# Reading a minibinder interface on a TNase-like domain

An arginine sits on a β-strand of this target, offering a binder both a charged tip for hydrogen bonds and a long stem to pack against. The target is a TNase-like domain-containing protein from Alphaproteobacteria, and the sequence shown may be just one domain of it.

Target sequence: MAELRAPPERLAAEGAAVQVIDGDSLRIGERTVRLQGIDAVEFHQPCRMPDGKEWRCGAEARKALAALTAKNGLACEPQATDNFGRAVSVCSAAGVGDIAAALVEQGWAVSGDGEREGGYTAEQQAARAAKRGIWRGSFVRPAEWRAAHPRSAPSPVPAT

The starting design is an 87-residue minibinder: KNKLFITGGAVFFKYKGKYYNKYLDDDDEESQKLWNKLKKIFEKYYSNIEDFSLDLESAIYSSEGELVIELDDEIAEEILKELFKDE

Predicted starting complex, target first:
Amino acid sequence: MAELRAPPERLAAEGAAVQVIDGDSLRIGERTVRLQGIDAVEFHQPCRMPDGKEWRCGAEARKALAALTAKNGLACEPQATDNFGRAVSVCSAAGVGDIAAALVEQGWAVSGDGEREGGYTAEQQAARAAKRGIWRGSFVRPAEWRAAHPRSAPSPVPAT
Amino acid sequence: KNKLFITGGAVFFKYKGKYYNKYLDDDDEESQKLWNKLKKIFEKYYSNIEDFSLDLESAIYSSEGELVIELDDEIAEEILKELFKDE
Repeated sequence: MAELRAPPERLAAEGAAVQVIDGDSLRIGERTVRLQGIDAVEFHQPCRMPDGKEWRCGAEARKALAALTAKNGLACEPQATDNFGRAVSVCSAAGVGDIAAALVEQGWAVSGDGEREGGYTAEQQAARAAKRGIWRGSFVRPAEWRAAHPRSAPSPVPAT
Repeated sequence: KNKLFITGGAVFFKYKGKYYNKYLDDDDEESQKLWNKLKKIFEKYYSNIEDFSLDLESAIYSSEGELVIELDDEIAEEILKELFKDE
């Protein structure tokens, strides 16, 4: 059975209520949003230029999303909730009809998530052909990079 | 309620219904100072500071994880003053 119910509300905000986390995730109020259909390089993930020099492509991907979301009219429409409680969403802003498409075309994300095809293969092919962003050299696929850098954390205990 | 959210280098702070945010990038000398201030504040209020430091570093690597801490007014006011006083 498809999960096709309408989202309860559109997520829109400006200013300090919006924070970009990395190249495909942001917070709107207390709600974490993930861009549907793409997988951006992680914030601390490096890329490599053809001459072997590393560069902070994850930091640049975050800056790219921040530039797109700083425009007026940021709105996200949740499509689903993932296993981490994030609102998997399609987002737009003034002059940018699909933020995920823009990020892939600029070369900051791949289409899909390593297990599923995304809807942005044409944008990915354009970015790759033009050697934009992460396509300037080589990079580990974001899903593979995450698998090599797993996260596990206990909660803090208040001092007595 | 006052809350601090940390995901990757992104810090999002809810204090008395208002939102504050800041990045603690590891290449930025100012961000390192702020990160150290945050650790000092938490050391003052928490008994397992080593685990907190590990939690923070673990959260830095992935947006799929998040450290969420509910804060009493005293520690929240200190965080506002020390990390967000220019807000």

Every structure and every effect on binding described here comes from prediction, not from laboratory measurement. Each design makes substitutions in the working design, meaning the best binder so far, and is compared with it.

## 1. Binder positions 26 and 61

The variant with phenylalanine in place of Asp26 and glutamine in place of Tyr61 is predicted to bind about as well as the starting design. Asp26, in a loop, gives up its salt bridge to the target's Arg56, and both new side chains only graze the target's His44, against which Tyr61 had packed. The binder's Asp25 switches from the target's Arg62 to Arg56, which may cushion the loss. The starting design remains the working design.

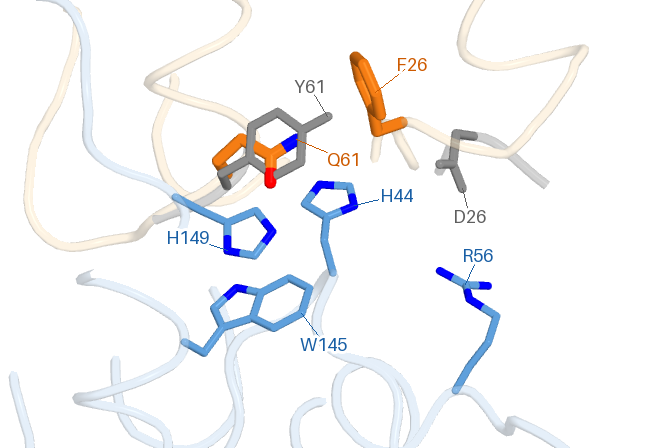
Phenylalanine in place of Asp26 and glutamine in place of Tyr61 near target His44, Arg56 and His149, with old side chains gray, new ones orange and target residues blue. Only one of the repeated predictions is pictured each time, with dashes for its possible hydrogen bonds; the text goes by what most predictions agree on, which may be fewer bonds.

## 2. Binder positions 3 and 5

With histidine in place of Lys3 and leucine in place of Phe5, the binder's predicted hold loosens. On the first strand, Lys3 forms a salt bridge with the target's Glu30, while Phe5 lies against Arg27 and Glu30. The variant has no reliable placement. Losing either the charge or the flat ring could be responsible, and neither substitution is kept.

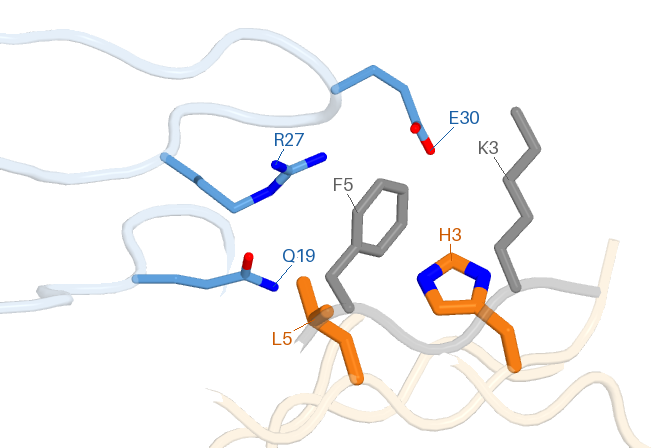
Histidine in place of Lys3 and leucine in place of Phe5, by target Arg27 and Glu30.

## 3. Binder position 5

Against the working design, proline in place of Phe5 likely loses on predicted binding, and by a wide margin. No trustworthy pose emerges. Proline removes the ring that covers the target's Arg27 and Glu30 and lacks a backbone NH, so it may also disrupt the strand itself. Phe5 stays.

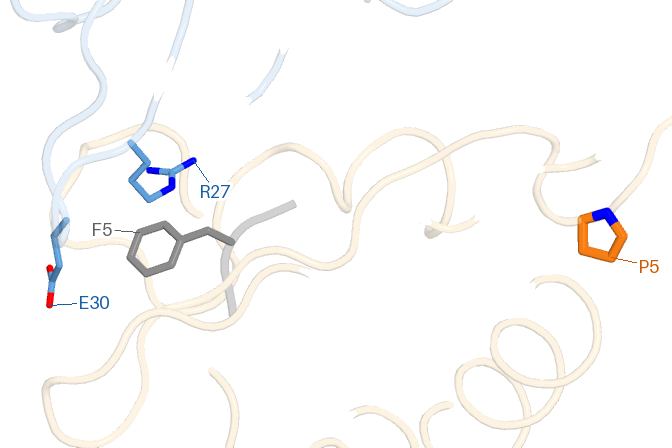
Proline in place of Phe5, laid onto the earlier design's pose beside target Arg27 and Glu30.

## 4. Binder position 7

Putting isoleucine in place of Thr7 weakens the computed grip. This first-strand threonine packs against the target's Ile21 and hydrogen-bonds to Arg27. Isoleucine is similarly branched but has no hydroxyl. The variant's pose is too uncertain to read, though the missing polar group is a plausible cause, and it is set aside.

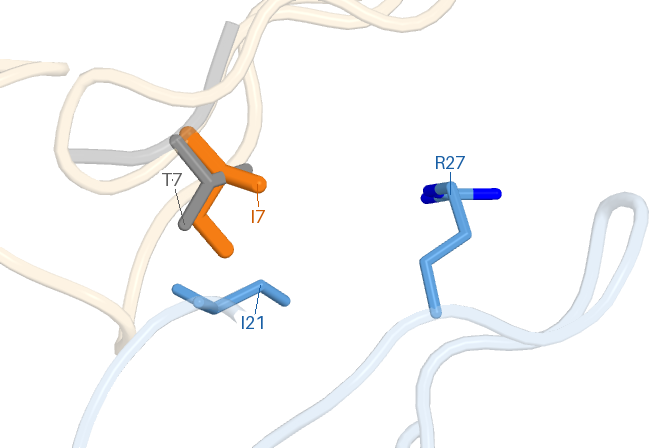
Isoleucine in place of Thr7, near target Ile21 and Arg27.

## 5. Binder positions 5 and 63

With tryptophan in place of Phe5 and threonine in place of Ser63, the binder is modelled to bind more loosely. Tryptophan still covers the target's Arg27 and Glu30. The loop residue Ser63 hydrogen-bonds to the target's Asp22 and Ser25, whereas threonine rests against Asp22 and bonds to Glu42. The pose also moves. Extra bulk at either position could be the cause, and both substitutions are dropped.

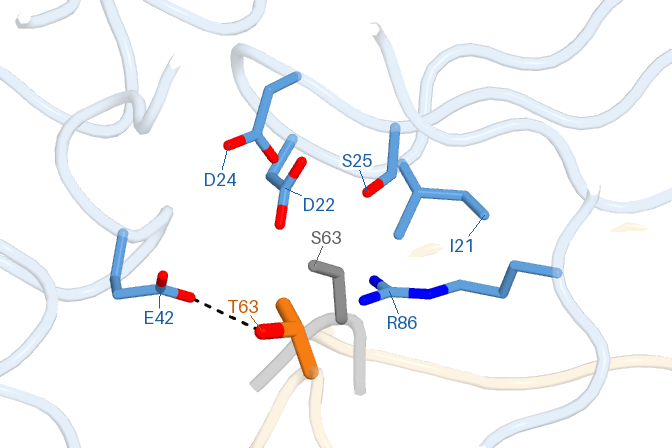
Threonine in place of Ser63, among target Asp22, Ser25 and Glu42.

## 6. Binder position 7

Predicted binding after glutamine goes in place of Thr7 is tentatively improved. Glutamine has the same partners, packing on the target's Ile21 and hydrogen-bonding to Arg27, so the contacts alone do not explain the gain. Its longer, flexible side chain may reach the arginine with better geometry. This becomes the working design.

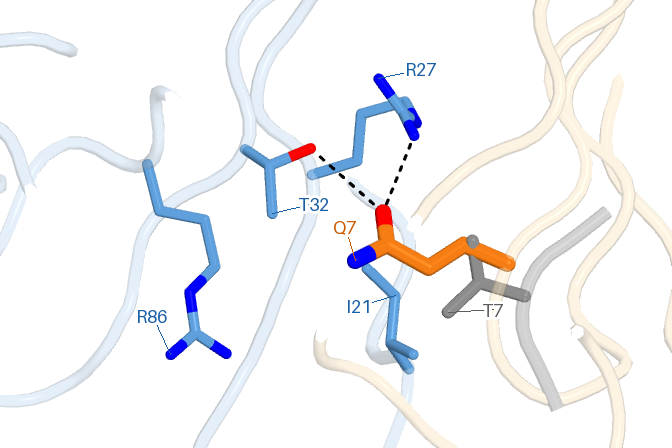
Glutamine in place of Thr7, with target Ile21, Arg27 and Thr32.

## 7. Binder positions 45 and 65

The variant with asparagine in place of Tyr45 and tyrosine in place of Gly65 is predicted to bind better. Position 45, in the first helix, has no consistent target contact before or after. Gly65, in a loop, only brushes the target's Arg151, and the new tyrosine finds no stable partner here. The pose shifts, and the binder's Ile60 loses its backbone hydrogen bond to the target's His44. None of this explains the gain or separates the substitutions, and both are carried forward.

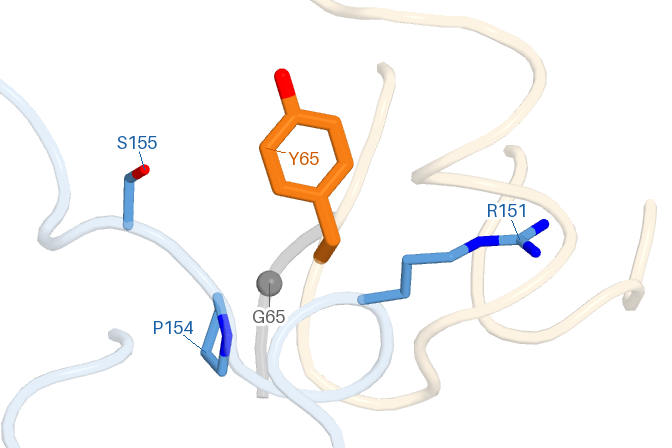
Tyrosine in place of Gly65, near target Arg151, Pro154 and Ser155.

## 8. Binder positions 10 and 21

With serine in place of Ala10 and tyrosine in place of Asn21, the predicted hold loosens sharply. Ala10, on the second strand, fits against the target's Gln19 and Ile21. Asn21, on the third, packs on Gln19 and hydrogen-bonds to the backbone of the target's Ala16. The variant cannot be placed with confidence. A hydroxyl at a nonpolar contact or a ring crowding the backbone might each do harm, and both are discarded.

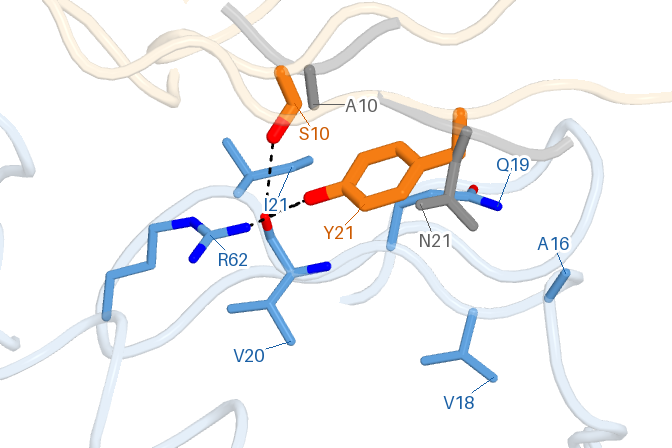
Serine in place of Ala10 and tyrosine in place of Asn21, along target Ala16, Gln19 and Ile21.

## 9. Binder position 26

Against the working design, glutamate in place of Asp26 likely ties on predicted binding. By now Asp26 only skims the target's His44, and glutamate makes no lasting contact. Elsewhere, the binder's Gln7 gains packing on the target's Thr32, while its Tyr19 leaves the target's Gly29. Together with design 1, this suggests a tolerant position. Asp26 is retained.

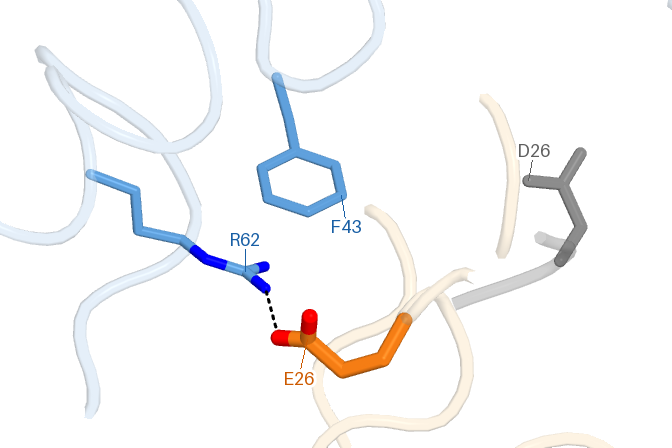
Glutamate in place of Asp26, with the old binder laid onto the new pose near target Phe43 and Arg62.

## 10. Binder position 23

Putting phenylalanine in place of Tyr23 improves the computed grip. The third-strand tyrosine packs on the target's Gln19 and Arg62 and hydrogen-bonds to the backbone of Val20. Without the hydroxyl, the ring lies against the target's Phe43 and Arg62 in a shifted pose.

The binder's neighbouring loop changes partners too: Asp25 trades the target's Arg62 for Arg56, Asp26 hydrogen-bonds to His44, and Asp27 packs on Arg56. Giving up a hydrogen bond apparently pays when it lets a ring settle against aromatic and arginine surfaces. Phe23 joins the working design.

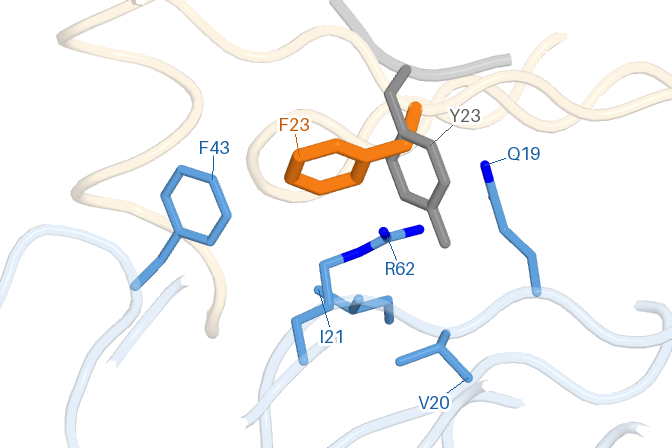
Phenylalanine in place of Tyr23, with target Gln19, Val20, Phe43 and Arg62.

## 11. Binder position 7

With phenylalanine in place of Gln7, the binder is modelled to bind more loosely. In the current pose, glutamine packs on the target's Ile21 and Thr32 and hydrogen-bonds to Arg27 and Thr32. Phenylalanine preserves the packing but loses those bonds. As with isoleucine, a purely nonpolar side chain seems insufficient here, so Gln7 stays.

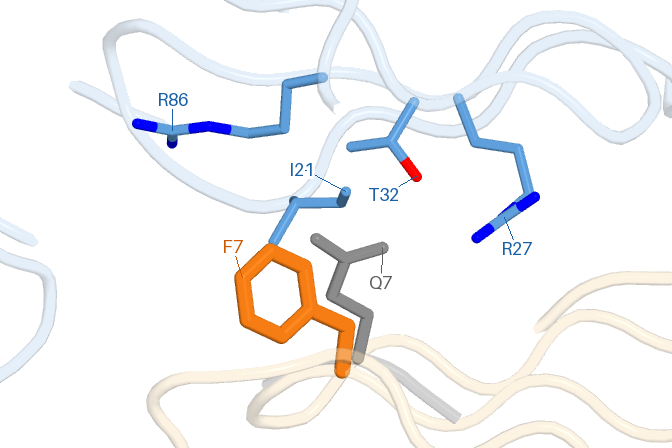
Phenylalanine in place of Gln7, beside target Ile21, Arg27 and Thr32.

## 12. Binder position 23

Predicted binding after leucine goes in place of Phe23 appears greatly reduced. Leucine still touches the target's Arg62 but no longer Phe43. Tyrosine also missed Phe43 in the model just before its replacement, and both fall short of phenylalanine, suggesting that this contact matters and that hydrophobicity alone is not enough. Phe23 is kept.

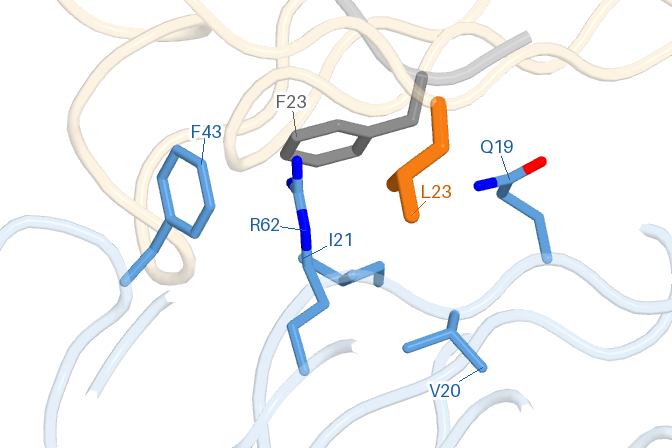
Leucine in place of Phe23, near target Phe43 and Arg62.

## 13. Binder position 12

The variant with leucine in place of Phe12 is predicted to bind worse. From the second strand, the ring spans the target's Ala17, Gln19, Arg27 and Gly29, while leucine reaches only Arg27. The binder's Tyr19 leaves the target's Ala16 and engages Glu30, apparently without making up the difference. This patch probably needs a broad side chain, and Phe12 remains.

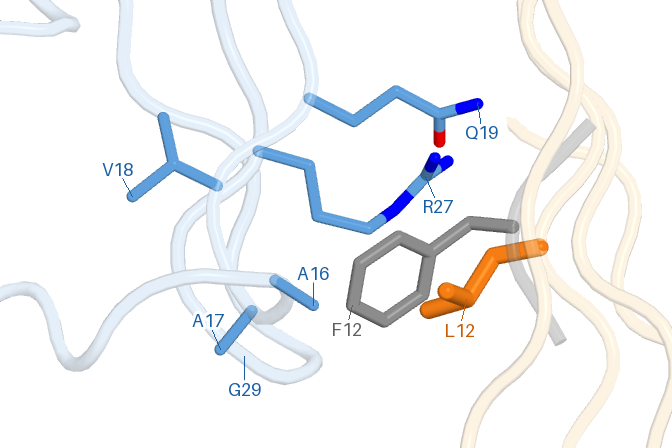
Leucine in place of Phe12, facing target Ala17, Gln19, Arg27 and Gly29.

## 14. Binder position 65

With valine in place of Tyr65, the predicted hold loosens. In the working design's present pose, the tyrosine packs against the target's Phe84, Ala153 and Pro154, whereas the short valine scarcely reaches Arg151. The ring therefore seems useful now, although this does not establish why design 7 improved. Tyr65 stays.

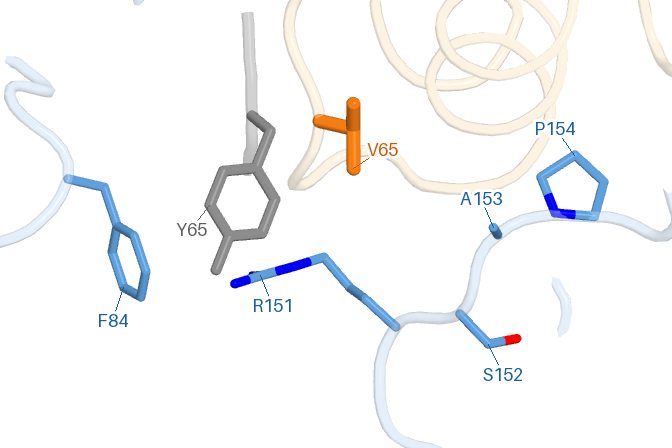
Valine in place of Tyr65, near target Phe84, Arg151, Ala153 and Pro154.

## 15. Binder positions 7 and 21

Against the working design, aspartate in place of Gln7 with leucine in place of Asn21 likely loses heavily on predicted binding. No dependable pose is found. Aspartate could pair with the target's Arg27 but may be too short to reproduce glutamine's contacts. Leucine's side chain cannot make Asn21's hydrogen bonds, which now reach the target's backbone at Ala16 and Val18. Either could be at fault, and neither is adopted.

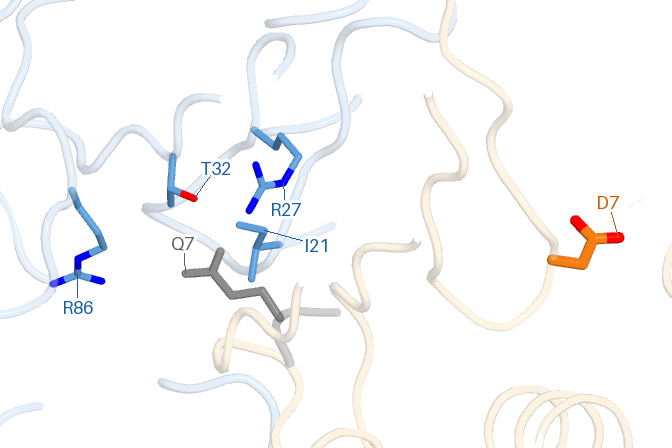
Aspartate in place of Gln7, laid onto the earlier design's pose by target Ile21, Arg27 and Thr32.

## 16. Binder positions 21 and 52

Putting lysine in place of Asn21 and isoleucine in place of Phe52 weakens the computed grip. Lysine keeps the hydrogen bond to the target's Val18 backbone, exchanges the one at Ala16 for Gly15, and packs on Ala16 and Gln19. Position 52, in a loop, makes no regular target contact either way. The contacts offer no clear explanation; lysine's flexibility or a change within the binder might contribute. Both substitutions are left behind.

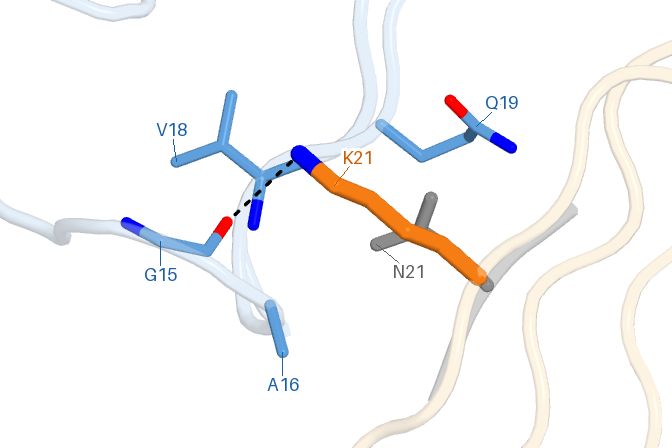
Lysine in place of Asn21, beside target Gly15, Ala16, Val18 and Gln19.

## The resulting binder

The best design overall is design 10, carrying Gln7, Phe23, Asn45 and Tyr65. It is predicted to bind far better than the starting design, with a confidently modelled interface.

Final sequence: KNKLFIQGGAVFFKYKGKYYNKFLDDDDEESQKLWNKLKKIFEKNYSNIEDFSLDLESAIYSSEYELVIELDDEIAEEILKELFKDE

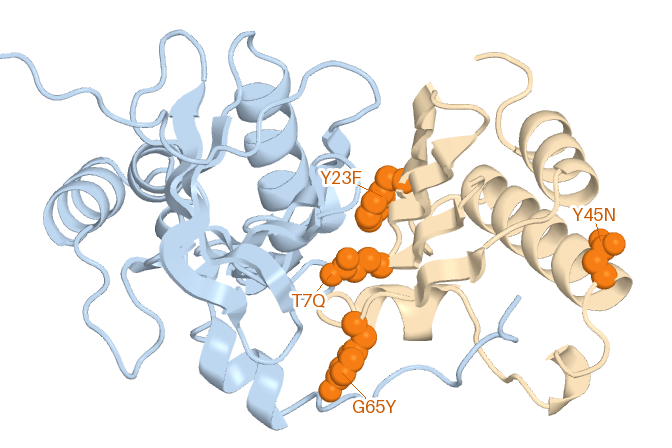
The final complex, with the target pale blue, the binder pale orange and side chains that differ from the start as orange spheres.

## What this target wants from a binder

The predictions favor a binder sheet that meets the target's strand around Gln19, with backbone hydrogen bonds from binder Val11 and Lys22. They favor phenylalanine at binder position 23 against the target's Phe43 and Arg62, phenylalanine at 12 across Ala17, Gln19, Arg27 and Gly29, and tyrosine at 65 against Phe84 and Pro154. At binder position 7 they prefer glutamine, which combines packing on the target's Ile21 with hydrogen bonds to Arg27 and Thr32.

Binder Phe5 and Asn21 look worth keeping, although Asn21 is only ever changed alongside another residue. Complementary charges surround this core in the model: binder Lys3 and Lys14 meet the target's Glu30, Glu66 meets Arg27, and Asp25 and Asp27 meet Arg56. Binder position 26 appears forgiving.

The predictions disfavor smaller aliphatic side chains at binder positions 12, 23 and 65, a hydroxyl on the ring at 23, purely nonpolar residues at 7, and proline at 5.